Nanobody variants against a DUF6998 domain-containing protein from Bacillaceae

Target sequence: MYETTNNSFGESDDLRAIRKFSNSIADLKKRSIIKTKNIVGDIGESLAIRHYNKDSQLPNLENMPIGTKYFDAKSEDGNRYTIKTITGKTTGVFNGLNAPNSKIPEEKKFDYVIIVVLDPNDFSPQVIYEISWDNFLVHKRWNRSKNTWSLSLTKRLKEDAEIRYGLSI

Starting nanobody, numbered sequentially along the chain: QLQLVESGGGLVQAGGSMRLSCAASRNWQTLEMGWHRQAPGKQRELVAKIERERTDYADSVKGRFTISRDNTKNTVYLQMNSLKVEDTAVYYCAAGFSLTDRYYWGQGTQVTVSS

Backbone model:
Amino acid sequence: MYETTNNSFGESDDLRAIRKFSNSIADLKKRSIIKTKNIVGDIGESLAIRHYNKDSQLPNLENMPIGTKYFDAKSEDGNRYTIKTITGKTTGVFNGLNAPNSKIPEEKKFDYVIIVVLDPNDFSPQVIYEISWDNFLVHKRWNRSKNTWSLSLTKRLKEDAEIRYGLSI
Amino acid sequence: QLQLVESGGGLVQAGGSMRLSCAASRNWQTLEMGWHRQAPGKQRELVAKIERERTDYADSVKGRFTISRDNTKNTVYLQMNSLKVEDTAVYYCAAGFSLTDRYYWGQGTQVTVSS
């Protein structure tokens, strides 16, 4: 009988990589960066807020409590920010908005959208866009299967967005 | 991709001046831009960096070197005055992403200071 380093198979490269990932997740949870099952969204939100708070030309943002409806952060001057994190071209859903063709004026739920674009291969931040409420209304698209609104990173949307970090894609 | 092209290097006598330029292929407005140098047998070191209006310099070049940018040309400059033989190196332009350790690098330009 021999005792290995217990590396039960000599621990394959796959198992070693999975273990490193699990350790990183545990650390991010301990640091309260990952708070929900939406790990990618939590990371993007943290990156955006940290970036705004370090950049002297951007407003400081305060996280809202988990479960706050419609927006994720608030600036000192009272502007409300919803933060969407993507690795592709389309955001998750924006809830609480009027259905298509409604005659009722849209009630403003946030003042800005922040879109954090992460590299799909390693989740590193590529670019952060900021979009005003008025431009959100122009660019939002109805998703019939979910009966809700989203944004897609079209050329036209990117032209109306402010780039707050990185290079436009 | 972002491409960086340095120019302006060459031979200069000690006490002289030289201006390096770094042209970027895209708008780098939100990136940290800088100059690094690598002398023979030594590790690459930061010389100067600029992000928006903030600048920072290595102690060895403070007061002699000035980093600046041209807002309309996507170009960063390094004005080098009172050059010393110790300033001899390959100078690299770099663009940094502050939320990662990722940098884009130019190919480098040789600066040789003769006594």

All structures and outcomes here were predicted rather than measured, and real binding may differ.

Step 1. Changing leucine 99 to phenylalanine in CDR3 of the starting nanobody, the first parent, seemed unfavorable to predicted binding. Neither version could be placed reliably on the target, so no contact explained the drop. Leu99 stayed.

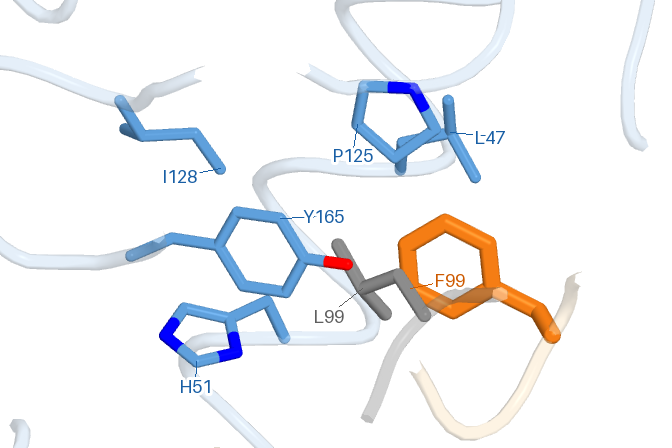
Leucine 99 to phenylalanine, with the old side chain gray, the new one orange and target Leu47, His51, Pro125, Ile128 and Tyr165 blue. Dashes in these pictures mark polar contacts in a single prediction; the text follows the consensus of the predictions, so the two can differ.

Step 2. With arginine 26 to methionine and asparagine 27 to methionine in CDR1, predicted binding trailed that of the parent. Two polar side chains became hydrophobic, but the binding mode remained uncertain and their effects could not be separated. Both mutations were dropped.

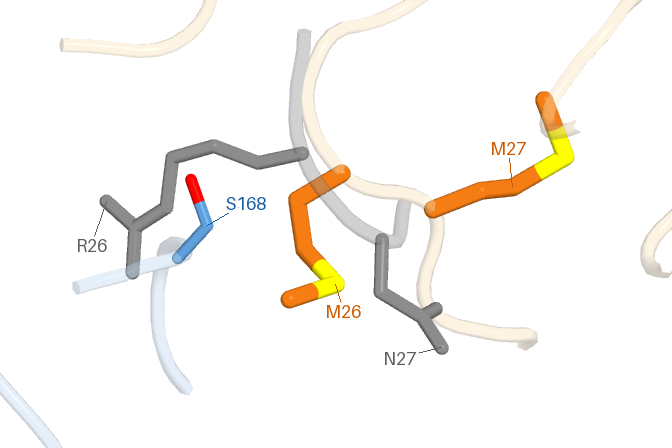
Arginine 26 and asparagine 27 to methionine near target Ser168, with the old binder overlaid on the new pose.

Step 3. The variant taking threonine 30 to histidine in CDR1 was modelled as a worse binder than the parent. A ring replaced a small hydroxyl side chain, with no dependable pose to show why that mattered. Thr30 stayed.

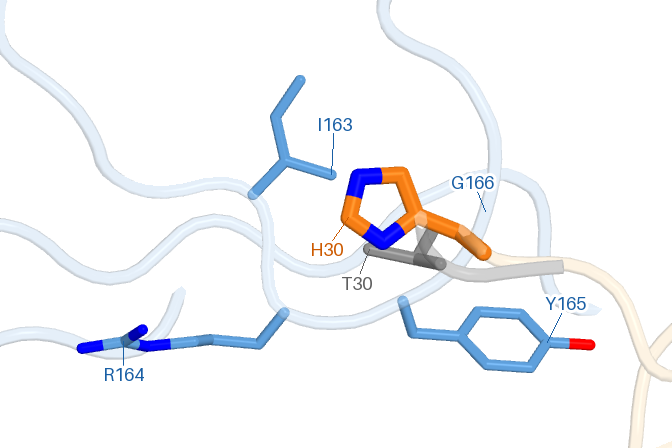
Threonine 30 to histidine, with target Ile163, Arg164, Tyr165 and Gly166.

Step 4. Once the binder took on arginine 26 to methionine in CDR1 and arginine 102 to lysine in CDR3, its engagement was expected to be impaired. One positive charge was removed and another reshaped, but the placement was too uncertain to interpret. Neither mutation was kept.

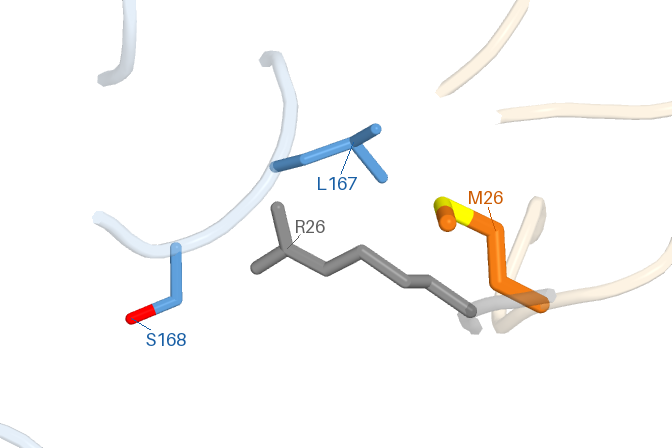
Arginine 26 to methionine, with target Leu167 and Ser168.

Step 5. When introduced into CDR2, glutamate 51 to tyrosine improved predicted binding. A credible pose emerged, with binder Tyr51 resting against target Asp55 and hydrogen bonding to it. Glutamate had plausibly been repelled by that aspartate, whereas tyrosine offered a neutral ring and a hydrogen bond donor. This variant became the parent.

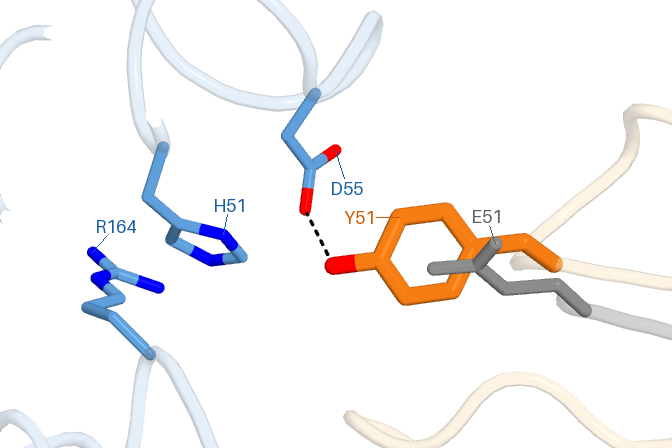
Glutamate 51 to tyrosine, with target His51, Asp55 and Arg164.

Step 6. Threonine 30 to histidine in CDR1, paired with arginine 102 to leucine in CDR3, was predicted to impair binding severely. In the parent, Thr30 lay against target Arg164 and Tyr165 and hydrogen bonded to the Gly166 backbone. Binder Arg102 formed a salt bridge with target Asp122 and a hydrogen bond to Ser124, which a leucine side chain could not supply. Either mutation might have cost the variant its reliable pose, and both were discarded.

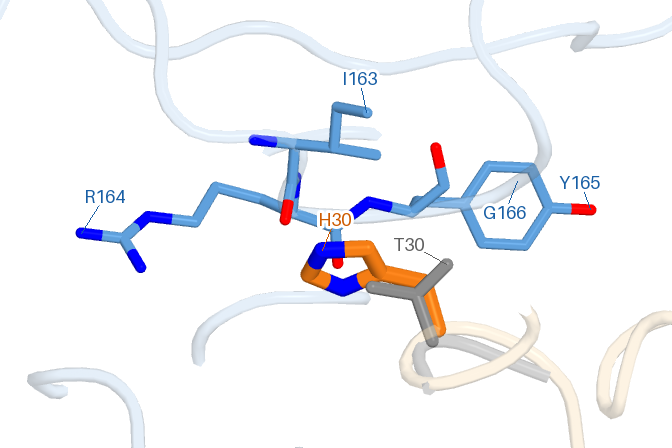
Threonine 30 to histidine, overlaid on the parent's pose, with target Ile163 through Gly166.

Step 7. Placed in the parent's CDR1, asparagine 27 to tyrosine appeared highly unfavorable to modelled binding. Binder Asn27 had only grazed target Leu167, yet the variant had no convincing pose. So slight a contact did not explain the loss. Asn27 was retained.

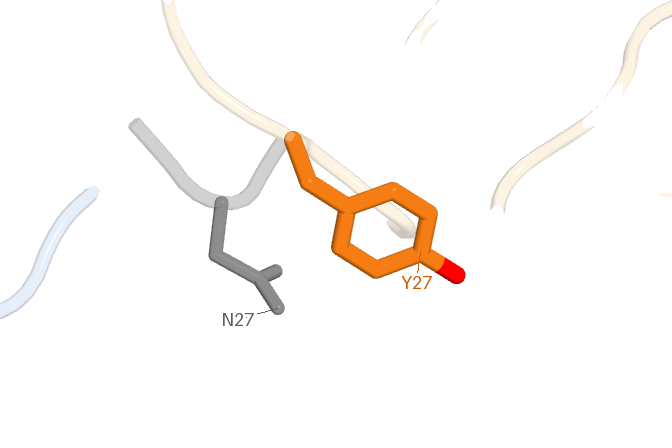
Asparagine 27 to tyrosine, with no target residue close enough to draw.

Step 8. With arginine 102 to tyrosine alone in CDR3, computed binding fell far behind the parent's, and the pose became uncertain. Tyrosine could not reproduce the salt bridge to target Asp122, and its rigid ring may also have fitted poorly where arginine had reached target Ser124. Arg102 stayed.

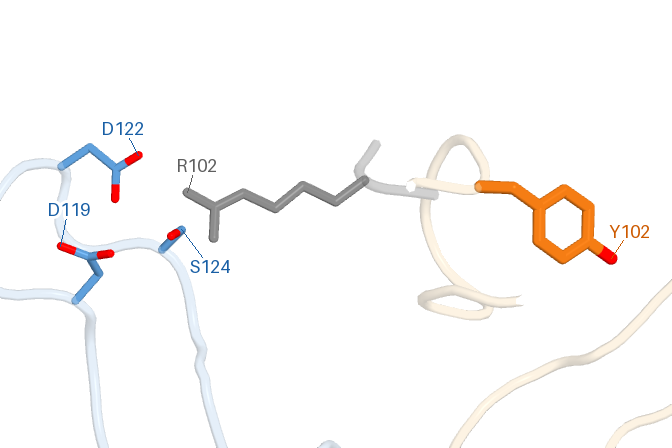
Arginine 102 to tyrosine, overlaid on the parent's pose, with target Asp119, Asp122 and Ser124.

Step 9. The variant taking threonine 100 to serine in CDR3 was a better predicted binder than the parent. Binder Thr100 had pressed against target Pro125, while serine only brushed Ser124, Pro125 and Tyr165. The pose shifted, and binder Glu53 gained a hydrogen bond to target Gln57. Removing a methyl group perhaps let the nanobody settle more comfortably. Ser100 was carried forward.

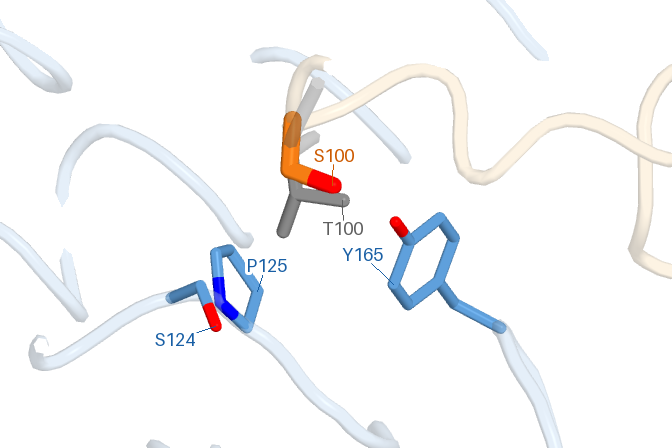
Threonine 100 to serine near target Ser124, Pro125 and Tyr165, with the old binder overlaid on the new pose.

Step 10. Once the binder took on lysine 49 to methionine in CDR2 and glycine 96 to tyrosine in CDR3, its expected engagement was enhanced. Binder Lys49 had leaned on target Phe9, but Met49 made no consistent target contact, nor did position 96 before or after. As the pose moved, binder Arg26 met target Leu167, and binder Glu53 lost its bond to target Gln57. The benefit seemed indirect and could not be assigned to either mutation. Both entered the parent.

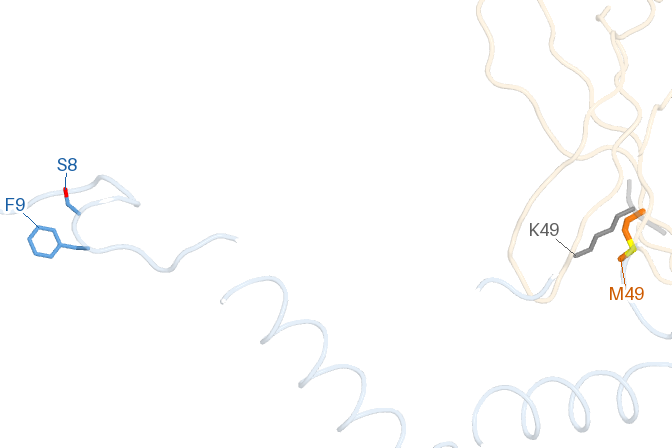
Lysine 49 to methionine, with target Ser8 and Phe9.

Step 11. Introduced together, tyrosine 51 to histidine in CDR2 and arginine 102 to alanine in CDR3 impaired predicted binding. Binder His51 scarcely reached target Asp55, where tyrosine had packed and hydrogen bonded, and Ala102 gave up the links to target Asp122 and Ser124. Binder Glu53 also lost a hydrogen bond to target Ser56. Polar contacts thinned in both loops, a likely reason for the decline, and the parent stood.

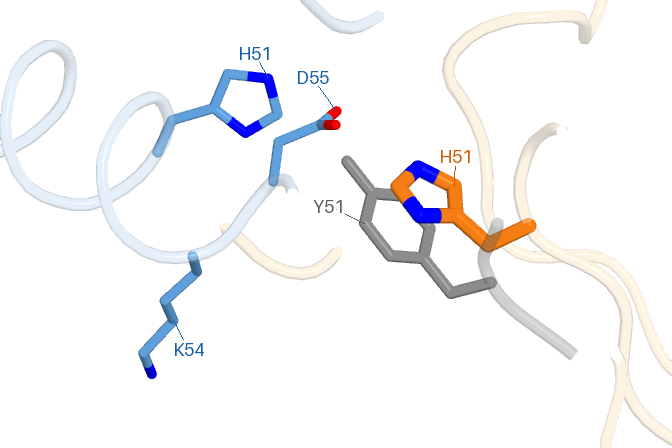
Tyrosine 51 to histidine, with target His51, Lys54 and Asp55.

Step 12. Tyrosine 51 to threonine with glutamate 53 to tyrosine, both in CDR2, made little difference to computed binding. Binder Thr51 no longer held target Asp55, while Tyr53 traded glutamate's bond to target Ser56 for packing against Asp55 and Gln57. Binder Ser100 settled onto target Pro125, but binder Arg52 stopped packing against target Asp55 and Gln57, as did binder Phe97 against target Gly166. The new tyrosine may have compensated for the old one. The pair was not adopted.

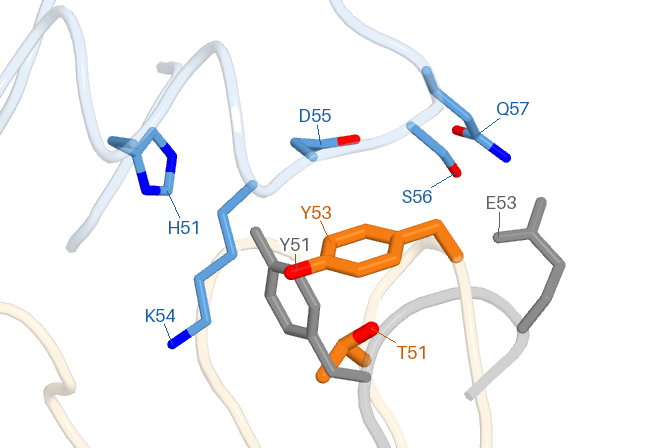
Tyrosine 51 to threonine and glutamate 53 to tyrosine, with target His51 and Lys54 through Gln57.

Step 13. In CDR1, threonine 30 to asparagine seemed inconsequential for predicted binding. Like threonine, binder Asn30 lay against target Ile163, Arg164 and Tyr165. It bonded backbone to backbone with target Gly166 and added a hydrogen bond to the Ile163 backbone. The pose shifted, costing binder Arg26 its packing against target Leu167 and binder Arg52 its bond to target Gln57. Gains and losses apparently balanced, and Thr30 stayed.

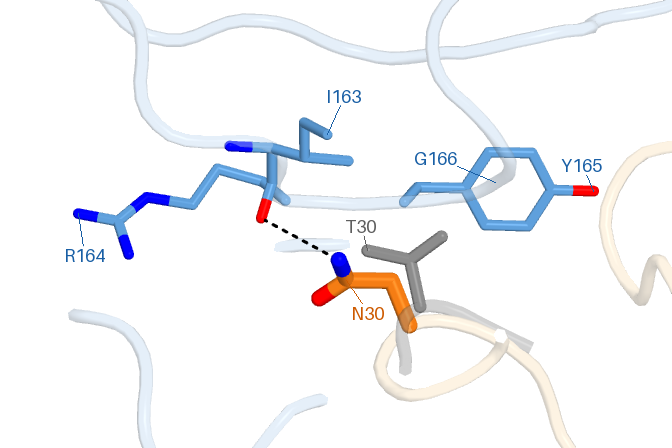
Threonine 30 to asparagine near target Ile163 through Gly166, with the old binder overlaid on the new pose.

Step 14. With serine 100 to proline and arginine 102 to glutamate in CDR3, modelled binding lagged far behind the parent's, and no trustworthy pose remained. Glutamate reversed the charge that had paired with target Asp122. Proline may also have distorted the loop where serine had skimmed target Ser124, Pro125 and Tyr165. Both were dropped.

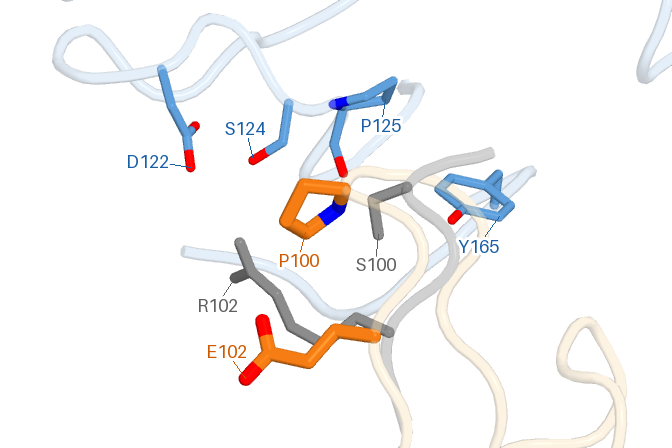
Serine 100 to proline and arginine 102 to glutamate, overlaid on the parent's pose, with target Asp122, Ser124, Pro125 and Tyr165.

Step 15. The variant taking methionine 33 to valine in CDR1 was computed to be a better binder than the parent. Neither side chain consistently touched the target, so contacts did not explain the gain. The compact, branched valine may have supported the loop from within. This variant became the parent.

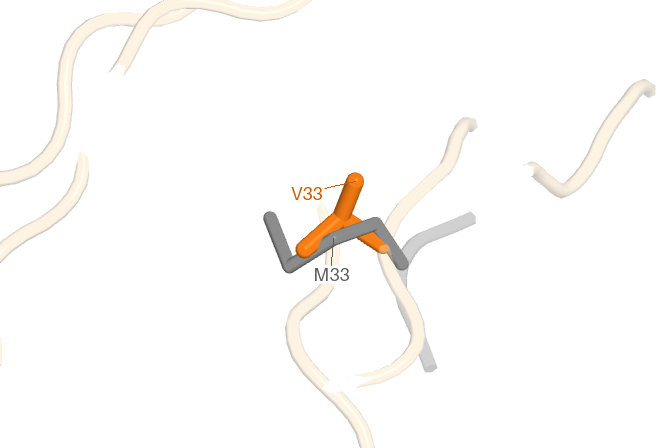
Methionine 33 to valine, with no target residue close enough to draw.

Step 16. Once the binder took on arginine 52 to asparagine in CDR2 and phenylalanine 97 to asparagine in CDR3, its predicted engagement was greatly impaired. Binder Arg52 had formed a salt bridge with target Asp55 and had packed and hydrogen bonded with Gln57. Binder Phe97 had covered target Tyr165, Gly166 and Leu167. Asparagine offered neither the charge nor the broad ring, and either loss might explain why the variant could not be placed reliably. The parent stood.

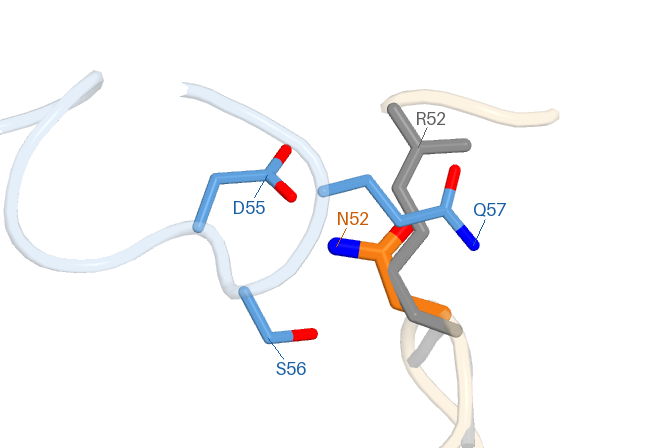
Arginine 52 to asparagine, overlaid on the parent's pose, with target Asp55, Ser56 and Gln57.

Step 17. When introduced into CDR1, threonine 30 to proline sharply impaired modelled binding and left the pose uncertain. Threonine had fitted against target Ile163, Arg164 and Tyr165 while bonding to the Gly166 backbone. Proline, rigid and lacking both a hydroxyl and a backbone NH, probably could not maintain that arrangement. Thr30 stayed.

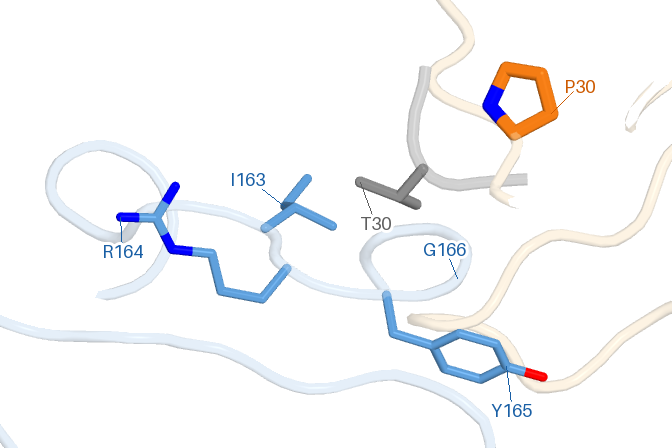
Threonine 30 to proline, overlaid on the parent's pose, with target Ile163 through Gly166.

Step 18. Asparagine 27 to aspartate in CDR1 with phenylalanine 97 to valine in CDR3 was expected to weaken binding greatly, and gave no dependable pose. Valine was perhaps too small to cover target Tyr165, Gly166 and Leu167. However, binder position 27 had been sensitive in step 7 despite its faint contact with target Leu167, so the new charge could also have contributed. Neither mutation was kept.

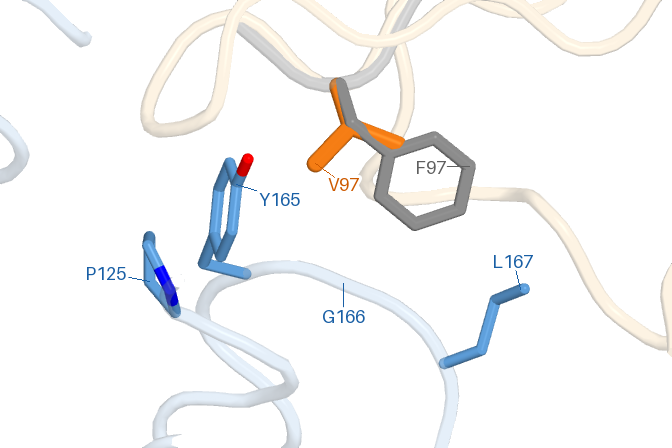
Phenylalanine 97 to valine, with target Pro125, Tyr165, Gly166 and Leu167.

The best design was the step 15 variant, carrying Val33, Met49, Tyr51, Tyr96 and Ser100. Its predicted binding far surpassed that of the start, and its interface was modelled with moderate confidence.

Final sequence: QLQLVESGGGLVQAGGSMRLSCAASRNWQTLEVGWHRQAPGKQRELVAMIYRERTDYADSVKGRFTISRDNTKNTVYLQMNSLKVEDTAVYYCAAYFSLSDRYYWGQGTQVTVSS

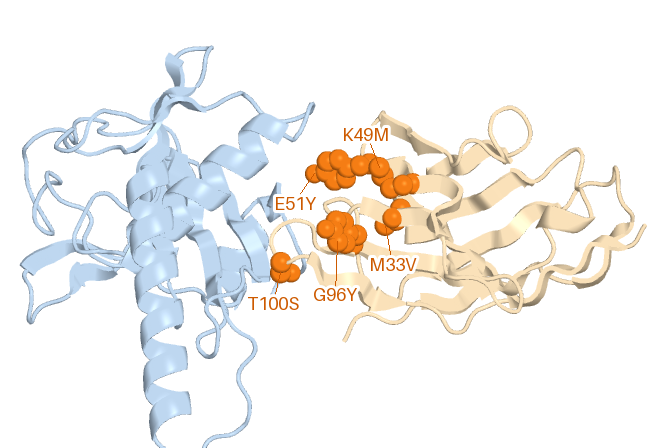
The final complex, with the target pale blue, the binder pale orange and side chains that differ from the start as orange spheres.

The predictions favored a binder that covered the target's Ile163 to Ser168 stretch. This called for a small polar residue at binder position 30, threonine or asparagine, and probably a broad hydrophobic one at 97. Binder Leu99 lay against target His51, Pro125 and Tyr165, while binder Leu2, Arg26 and Leu31 met target Leu167, Ser168 and Gly166, respectively.

Elsewhere they favored complementary charges: binder Arg102 with target Asp122, binder Arg52 with target Asp55 and, though never varied, binder Glu32 with target Lys54. Target Asp55 also suited a CDR2 tyrosine, at 51 or possibly 53. Serine was preferred to threonine at binder position 100, and Val33 and the Met49 and Tyr96 pair helped without steady target contact. On the binder, the predictions argued against glutamate at 51, histidine or proline at 30, tyrosine at 27, phenylalanine at 99 and giving up Arg102.